# Mutations in a nanobody directed at a polymerase beta nucleotidyltransferase domain

The target is a bacterial polymerase beta nucleotidyltransferase domain-containing protein.

Target sequence: MPFGLPPKIIDAIQAYFKQYPEVECVKVYGSRAMGTEKPGSDIDLAIFSNQDKTILVGKILGELEELSTPYLFDVTDYAKIEHPPLKDHIDRVGKIIYKKK

Starting nanobody, numbered sequentially along the chain: QVQLVESGGGLVQAGGSLRLSCAASGYTDSIVVMGWFRQAPGKEREGVAAMTARRGRTLYADSVKGRFTISRDKGKNTVYLQMDSLKPEDTATYYCAAQARGSTELTFDHWGQGTQVTVSS

Predicted complex (target, then binder):
């Protein structure tokens, strides 16, 4: 299973992001990207957008929580990361879960 | 329709504290996130903090982490912004914002009228 997630969870995440044209791609990072996840591990998402939208992350997180899943999400706007270790981590291990067609 | 009313702004000395409140009314069951933005004269509006409605997850701008805390009244449509260790740079009009379920934009649809926070040196 990709990212240690059921296919229907992956499908729901992809369907959620498909409704927003400003999102170019979304990468999973953290334990689920490295294959070290536990069943209860968070879903860590980095959002790649070509638009400068303030606090976009809060809306995405709130709407993802409305999905009927047992998982906790963490959401980061890649363009706004100012913490070099986090950015390096995402660059090294990040794997695409959604890409705009 | 959602209405947002901010309160709690004022004048405070650097190093001081203020607590802002934002009361939401109307069709509040549809709200999925509430947050705080601020805008200083001549600057762009910037996000400060947000809280998700379902799980109460919080997000903060790096410039306020460790100093500001967003919270909410349990079972109520009121969010708070506790602002500690205030700096002159925090001087701005602070706006409450909310996003309702079913919006097609990746921005907030509902905004309060704002409350002024002035931090003197």
């Amino acid at each position: 299973m990709p990212f240690g997630l059921p296919p229907k969870i992956i499908d729901a995440i992809q369907a959620y992001f498909k409704q927003y044209p400003e999102v170019e791609c979304v990468k999973v990072y953290g334990s689920r990207a490295m294959g070290t996840e536990k069943p209860g591990s968070d879903i860590d998402l980095a959002i790649f957008s070509n638009q400068d939208k303030t606090i976009l992350v809060g809306k995405i997180l709130g709407e993802l929580e409305e999905l009927s899943t047992p998982y906790l999400f963490d959401v980061t706007d890649y363009a706004k990361i100012e913490h070099p270790p986090l950015k390096d981590h995402i660059d090294r291990v990040g794997k695409i879960i959604y890409k705009k067609k | 329709q959602v209405q947002l009313v901010e309160s709690g702004g004022g004048l405070v000395q650097a190093g001081g504290s203020l607590r802002l409140s934002c009361a939401a009314s109307g069709y509040t069951d549809s709200i999925v996130v509430m947050g705080w933005f601020r805008q200083a004269p001549g600057k762009e509006r910037e996000g400060v903090a947000a809280m998700t409605a379902r799980r109460g997850r919080t997000l903060y701008a790096d410039s306020v982490k460790g100093r500001f805390t967003i919270s909410r009244d349990k079972g109520k449509n009121t969010v708070y912004l506790q602002m500690d260790s205030l700096k002159p740079e925090d001087t701005a009009t602070y706006y409450c914002a909310a996003q309702a379920r079913g919006s097609t934009e990746l921005t907030f649809d509902h905004w309060g009228q704002g409350t002024q926070v002035t931090v003197s040196s």

All structures and binding changes described here are computational predictions rather than experimental observations.

## V32L, V33F, E105G and F108W

Introducing V32L, V33F, E105G and F108W gives a large decline in predicted binding. In the starting binder, Val32 and Val33 of CDR1 lie against target helix residues, the first on Gly62 and Glu66, the second on Gly58 and Lys59. In CDR3, the Glu105 backbone hydrogen-bonds to target Lys59, and Phe108 meets target Ile55. The variant cannot be placed reliably. Its larger side chains may crowd the interface, but no single mutation can be blamed.

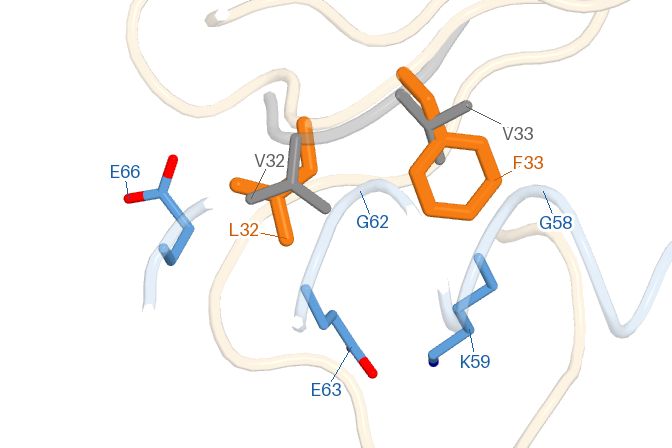
V32L and V33F near target Gly58, Lys59, Gly62 and Glu66, with old side chains gray, new ones orange and target residues blue. The close-ups each come from a single predicted structure, whose polar contacts are dashed; a bond that most other predictions lack is treated as absent in the text.

## R54D

Swapping in R54D leaves a far weaker predicted binder than the starting design. Arg54 of CDR2 rests against target Glu65 and Glu66 and hydrogen-bonds to the Glu65 backbone. No dependable complex emerges with aspartate, which plausibly suffers from bringing a negative charge to an acidic surface.

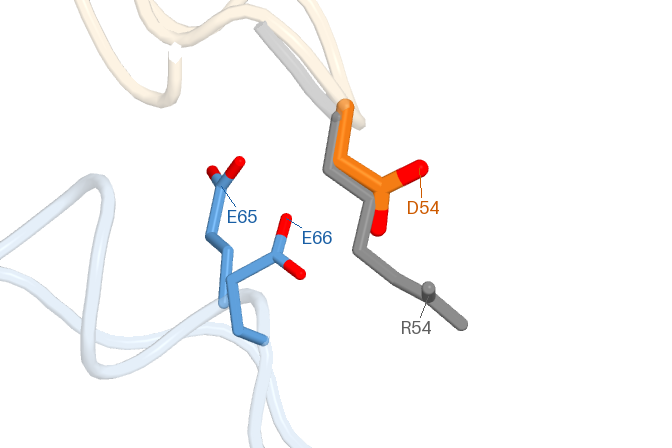
R54D beside target Glu65 and Glu66.

## T52S, R55I and R57E

Against the running best, T52S, R55I and R57E together are predicted to be much worse. All three lie in CDR2. Thr52 contacts target Leu61 and Gly62 and hydrogen-bonds to Glu65, while Arg55 lies along target Glu65 and Leu72. Arg57 hydrogen-bonds to the target's Phe73 backbone and forms a salt bridge with Asp74. The new binding mode is uncertain, and the charge reversal beside Asp74 is only one possible cause.

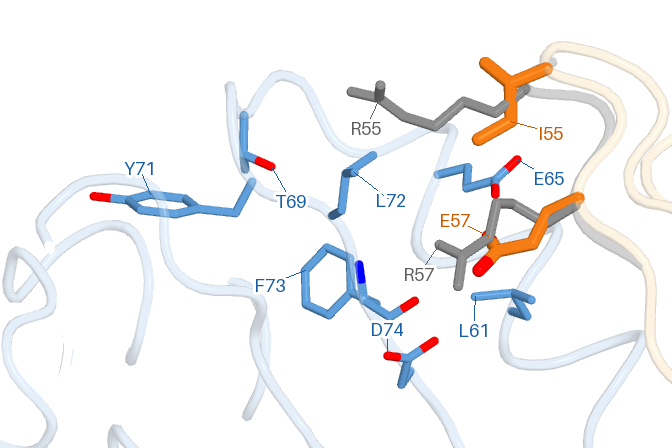
R55I and R57E, laid onto the earlier design's pose, near target Glu65, Leu72, Phe73 and Asp74.

## A50R, R54M, L106H and T107I

With A50R, R54M, L106H and T107I comes a steep fall in predicted binding. Binder Ala50 and Thr107 only graze target Gly58 and Lys59, respectively, but Leu106 nestles among target Tyr20, Glu22, Leu56, Lys59 and Ile60. The variant has no trustworthy placement. A polar histidine in that partly hydrophobic site, a bulky arginine at 50 and the lost charge at 54 could each contribute.

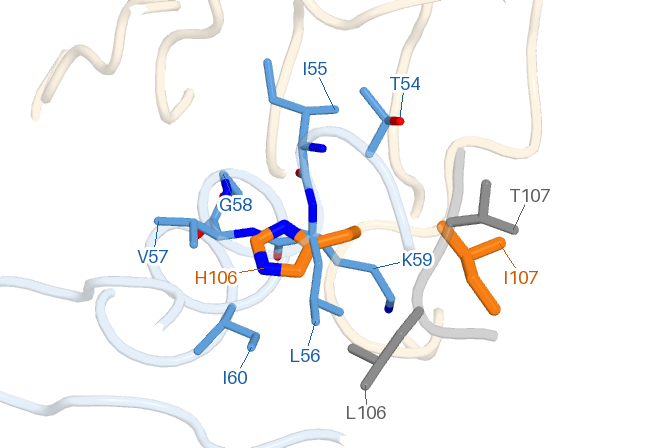
L106H and T107I, laid onto the earlier design's pose, near target Ile55, Leu56, Lys59 and Ile60.

## R54K, Q99E and E105K

Swap in R54K, Q99E and E105K, and the nanobody is expected to bind much like the running best. Lys54 still touches target Glu65 but lacks arginine's hydrogen bond and its contact with Glu66. In CDR3, Glu99 adds a salt bridge to target Lys59 while approaching the like charge of Glu63, and Lys105 keeps the backbone bond to Lys59. Gains and losses may cancel, and the starting design is retained.

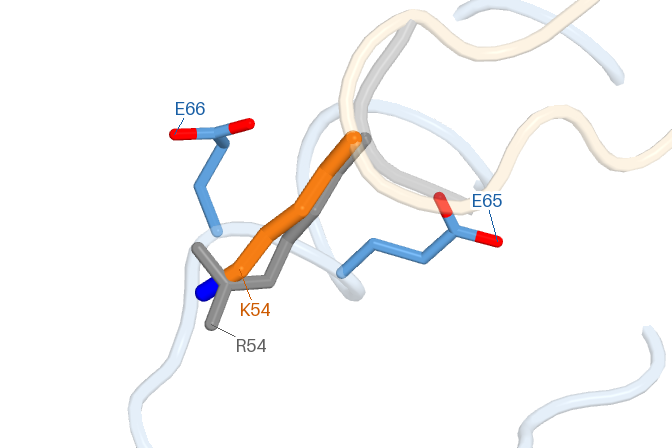
R54K beside target Glu65 and Glu66.

## R57Y

R57Y is computed to be far worse than the running best. Tyrosine cannot reproduce the binder arginine's salt bridge with target Asp74, and may be poorly shaped to bond with the Phe73 backbone. No reliable complex is available to separate these explanations.

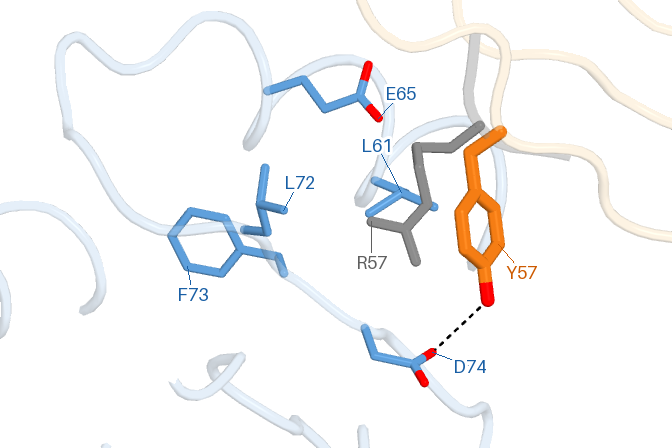
R57Y near target Leu61, Glu65, Phe73 and Asp74.

## V32T, E105G, F108Y and D109S

Introducing V32T, E105G, F108Y and D109S improves predicted binding. Thr32 keeps valine's contact with target Glu66, though not with Gly62, and offers a hydroxyl to a polar surface. Gly105 preserves the backbone bond to target Lys59, which needs no side chain. Tyr108 meets target Leu56 and Lys59, whereas phenylalanine met Ile55, and position 109 makes no lasting contact before or after. The credit cannot be divided, and all four mutations enter the running best.

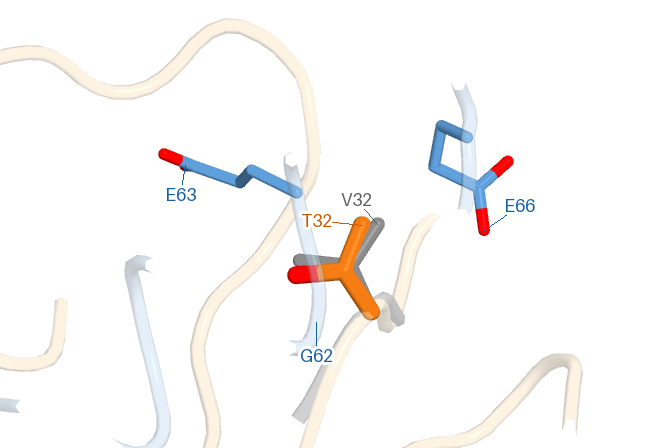
V32T near target Gly62, Glu63 and Glu66.

## V33L, A100K and T104P

Swapping in V33L, A100K and T104P yields a stronger predicted binder. Val33 by now touches only target Gly58, and the longer leucine also reaches Leu56, a suitable hydrophobic partner. In CDR3, Lys100 and Pro104 brush target Glu63 and Lys59, respectively, where their predecessors had no stable contact.

The surroundings also adjust. Binder Thr32 shifts from target Glu66 to Glu63, and the binder's Gly102 backbone gains a hydrogen bond to Glu63. Binder Arg54 trades a salt bridge with Glu66 for packing, and framework Phe37 leaves target Leu56. The three mutations are carried forward as a set.

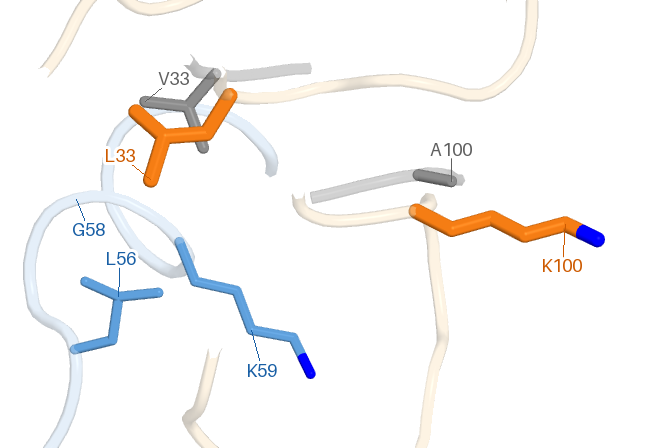
V33L and A100K, with target Leu56, Gly58 and Lys59.

## T32N, R54Y, G102H and S103D

Relative to the running best, T32N, R54Y, G102H and S103D are predicted to be much worse. Asn32 exchanges contact with target Glu63 for a hydrogen bond to the Lys59 backbone. Tyr54 stays against target Glu65 and Glu66, but without arginine's charge or hydrogen bond. His102 loses glycine's backbone bond to Glu63, and Asp103 keeps its backbone bond to Lys59 but loses the one from serine's side chain. These polar losses may together account for the decline.

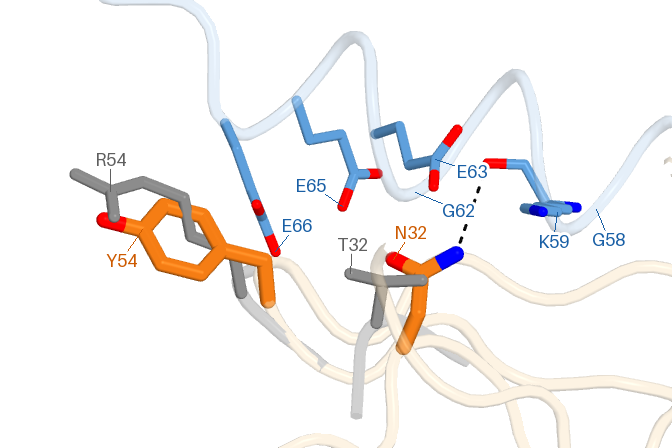
T32N and R54Y near target Lys59, Glu63, Glu65 and Glu66.

## R54K

Introducing R54K alone brings an improvement in predicted binding, and the mutation is kept. Lysine remains against target Glu65 and Glu66 but gives up the hydrogen bond to the Glu65 backbone, so the contacts do not explain the gain. Since the variants with aspartate, methionine or tyrosine here all fare poorly, positive charge may matter more than that bond, although only aspartate is tested alone.

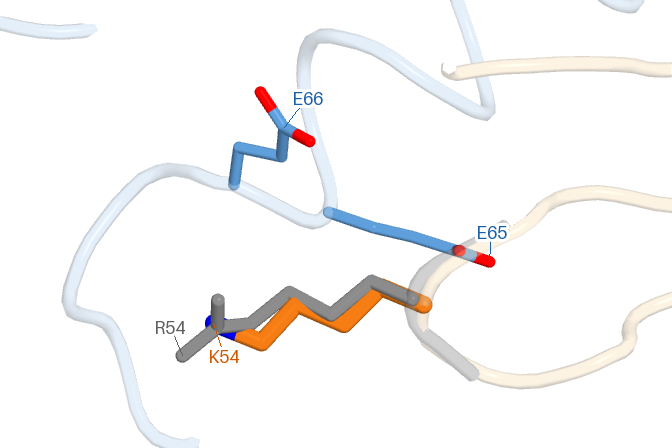
R54K beside target Glu65 and Glu66.

## T52A

Swap in T52A and the modelled binder ends up far weaker. Alanine still touches target Glu65, but loses threonine's hydrogen bond to it and the packing against Leu61 and Gly62. Binder Leu33 also leaves target Leu56, and Gly102 loses its bond to Glu63. New bonds from binder Arg55 to the target's Tyr71 backbone and from Arg57 to target Asp42 do not compensate. Threonine's hydroxyl and methyl groups may together seat CDR2 on the helix, a reading consistent with the earlier serine-containing variant.

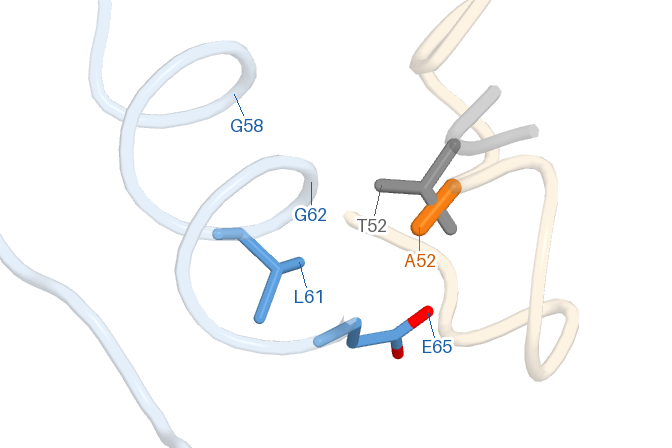
T52A near target Gly58, Leu61, Gly62 and Glu65.

## G102E

Compared with the running best, G102E is predicted to be much worse. The backbone bond from this CDR3 position to target Glu63 dwindles to a glancing contact. Target Leu56 also loses its contact with binder Leu33 and its backbone bond with binder Leu106. Charge repulsion may contribute, but histidine loses the Glu63 bond too, suggesting that the loop needs glycine's small size or flexibility.

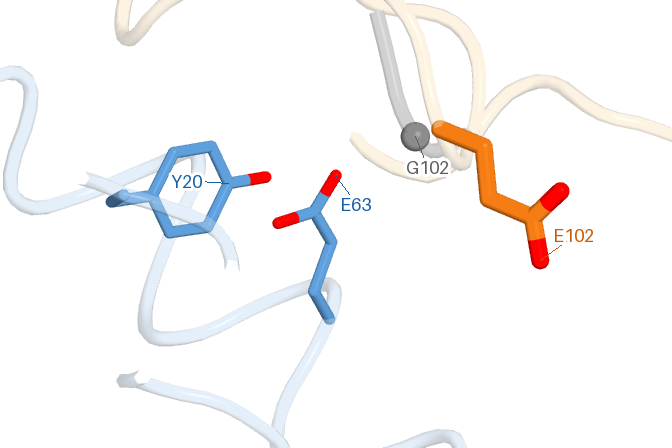
G102E, with target Tyr20 and Glu63.

## Q99A

Introducing Q99A improves predicted binding, and this variant becomes the running best. Alanine keeps glutamine's contact with target Lys59 while giving up a hydrogen bond to Glu63, and the binder's Leu59 comes to rest on target Gly58. The smaller residue may let the surfaces settle together. As with the salt bridge from Glu99 earlier, a polar bond at this position shows no clear benefit.

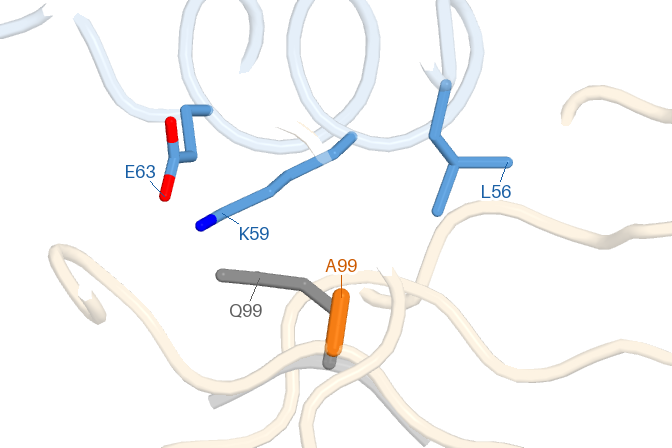
Q99A near target Leu56, Lys59 and Glu63.

## T32S, L59I, R101G and G102E

Swapping in T32S, L59I, R101G and G102E leaves a much weaker predicted binder. Ser32 touches target Gly62 as well as Glu63, and binder Ile59 preserves leucine's contact with target Gly58. Gly101 forfeits arginine's salt bridge to target Glu66, and Glu102 disengages from Glu63. The Leu33 and Leu106 contacts with target Leu56 vanish again, as does the side-chain bond from binder Ser103 to target Lys59. G102E is damaging alone and could suffice to explain this result.

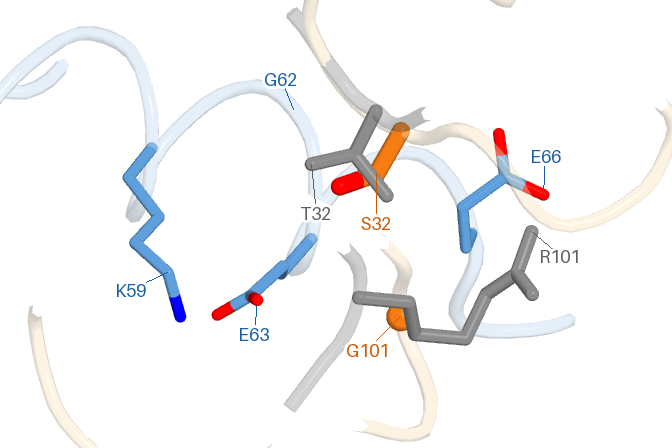
T32S and R101G near target Lys59, Gly62, Glu63 and Glu66.

## L33Y

Set against the running best, L33Y is computed to be far worse. Tyrosine retains leucine's contacts with target Leu56 and Gly58 and adds Lys59. However, binder Leu59 lifts off target Gly58, and framework Asp62 moves away from the like charge of target Glu82. The ring may be too large and shift the whole nanobody, which would also fit the poor showing of the variant containing Phe33.

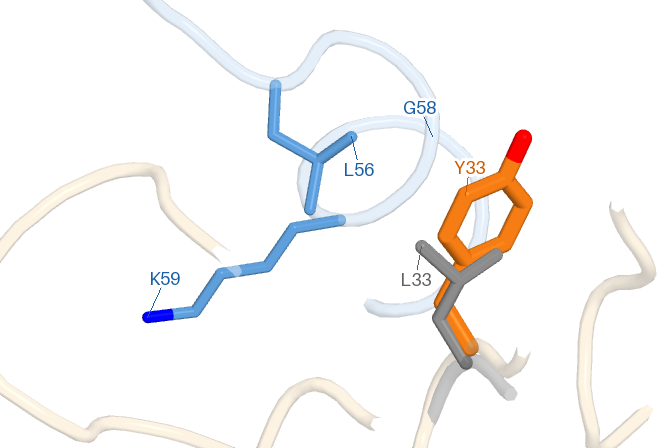
L33Y near target Leu56, Gly58 and Lys59.

## R101N

Introducing R101N produces no appreciable shift in predicted binding, so Arg101 stays. Asparagine abandons the packing and salt bridge with target Glu66 and only skims Glu63, while binder Thr32 gains contact with target Gly62. The salt bridge therefore appears to contribute little, or to be easily offset.

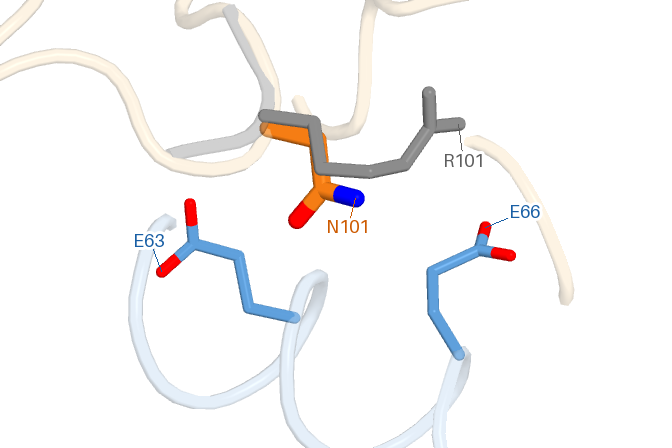
R101N near target Glu63 and Glu66.

## Y108S

Swap in Y108S and the predicted binder is weaker than the running best. Tyrosine lies against target Leu56, which serine scarcely reaches, and binder Leu59 again loses target Gly58. A ring probably supplies useful hydrophobic surface here, although the earlier tryptophan-containing variant gives no support for going larger. Tyr108 is retained.

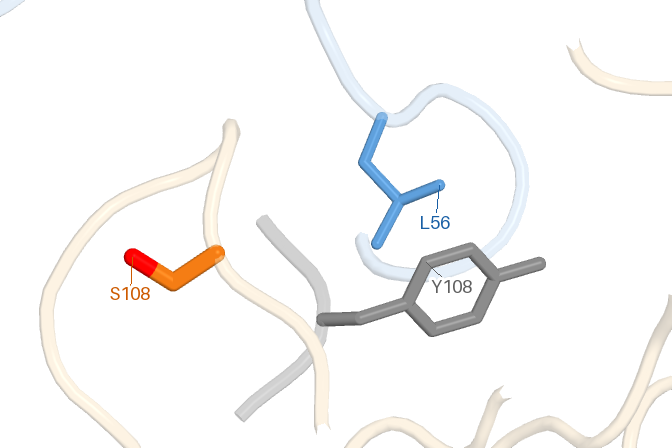
Y108S beside target Leu56.

## The resulting design

The best design overall carries V32T, V33L, R54K, Q99A, A100K, T104P, E105G, F108Y and D109S. It is predicted to bind far better than the starting nanobody, with a confidently modelled interface.

Final sequence: QVQLVESGGGLVQAGGSLRLSCAASGYTDSITLMGWFRQAPGKEREGVAAMTAKRGRTLYADSVKGRFTISRDKGKNTVYLQMDSLKPEDTATYYCAAAKRGSPGLTYSHWGQGTQVTVSS

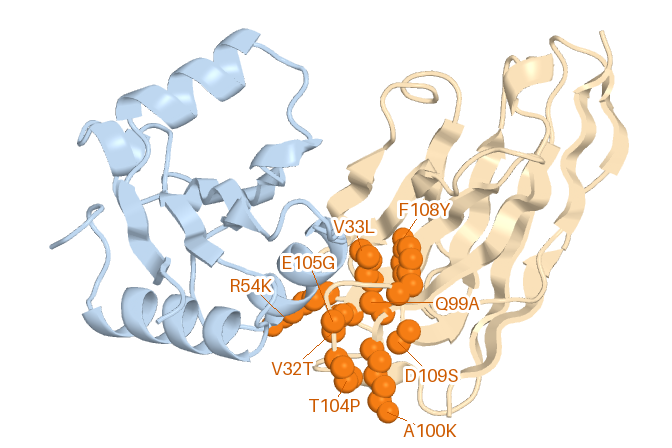
The whole final complex, with the target pale blue, the binder pale orange and side chains that differ from the start as orange spheres.

## What the predictions favor against this target

The interface centers on the target's helical stretch from Val57 to Glu66 and the adjoining Leu56. Near Leu56 and Gly58, the predictions favor fitted hydrophobic side chains: leucine rather than an aromatic residue at binder position 33, and tyrosine rather than serine at 108. Binder Leu106 anchors CDR3 among target Tyr20, Glu22, Ile55 and Ile60, though it is never varied alone.

Toward target Glu65, Glu66 and the strand containing Phe73, the preferred CDR2 has threonine at 52, lysine at 54 and arginine at 57, with Arg55 retained but not separately tested. Around target Lys59 and Glu63, the preferred CDR3 has alanine at 99 and glycine at 102, and hydrogen-bonds largely through its backbone at 102, 103 and 105. Position 101 tolerates asparagine in place of arginine.

The predictions argue against acidic residues at binder positions 54 and 102, tyrosine at 33 or 57, and trimming Thr52 or Tyr108. An added hydrogen bond or salt bridge does not by itself promise a gain, and fit against the helix appears to matter more.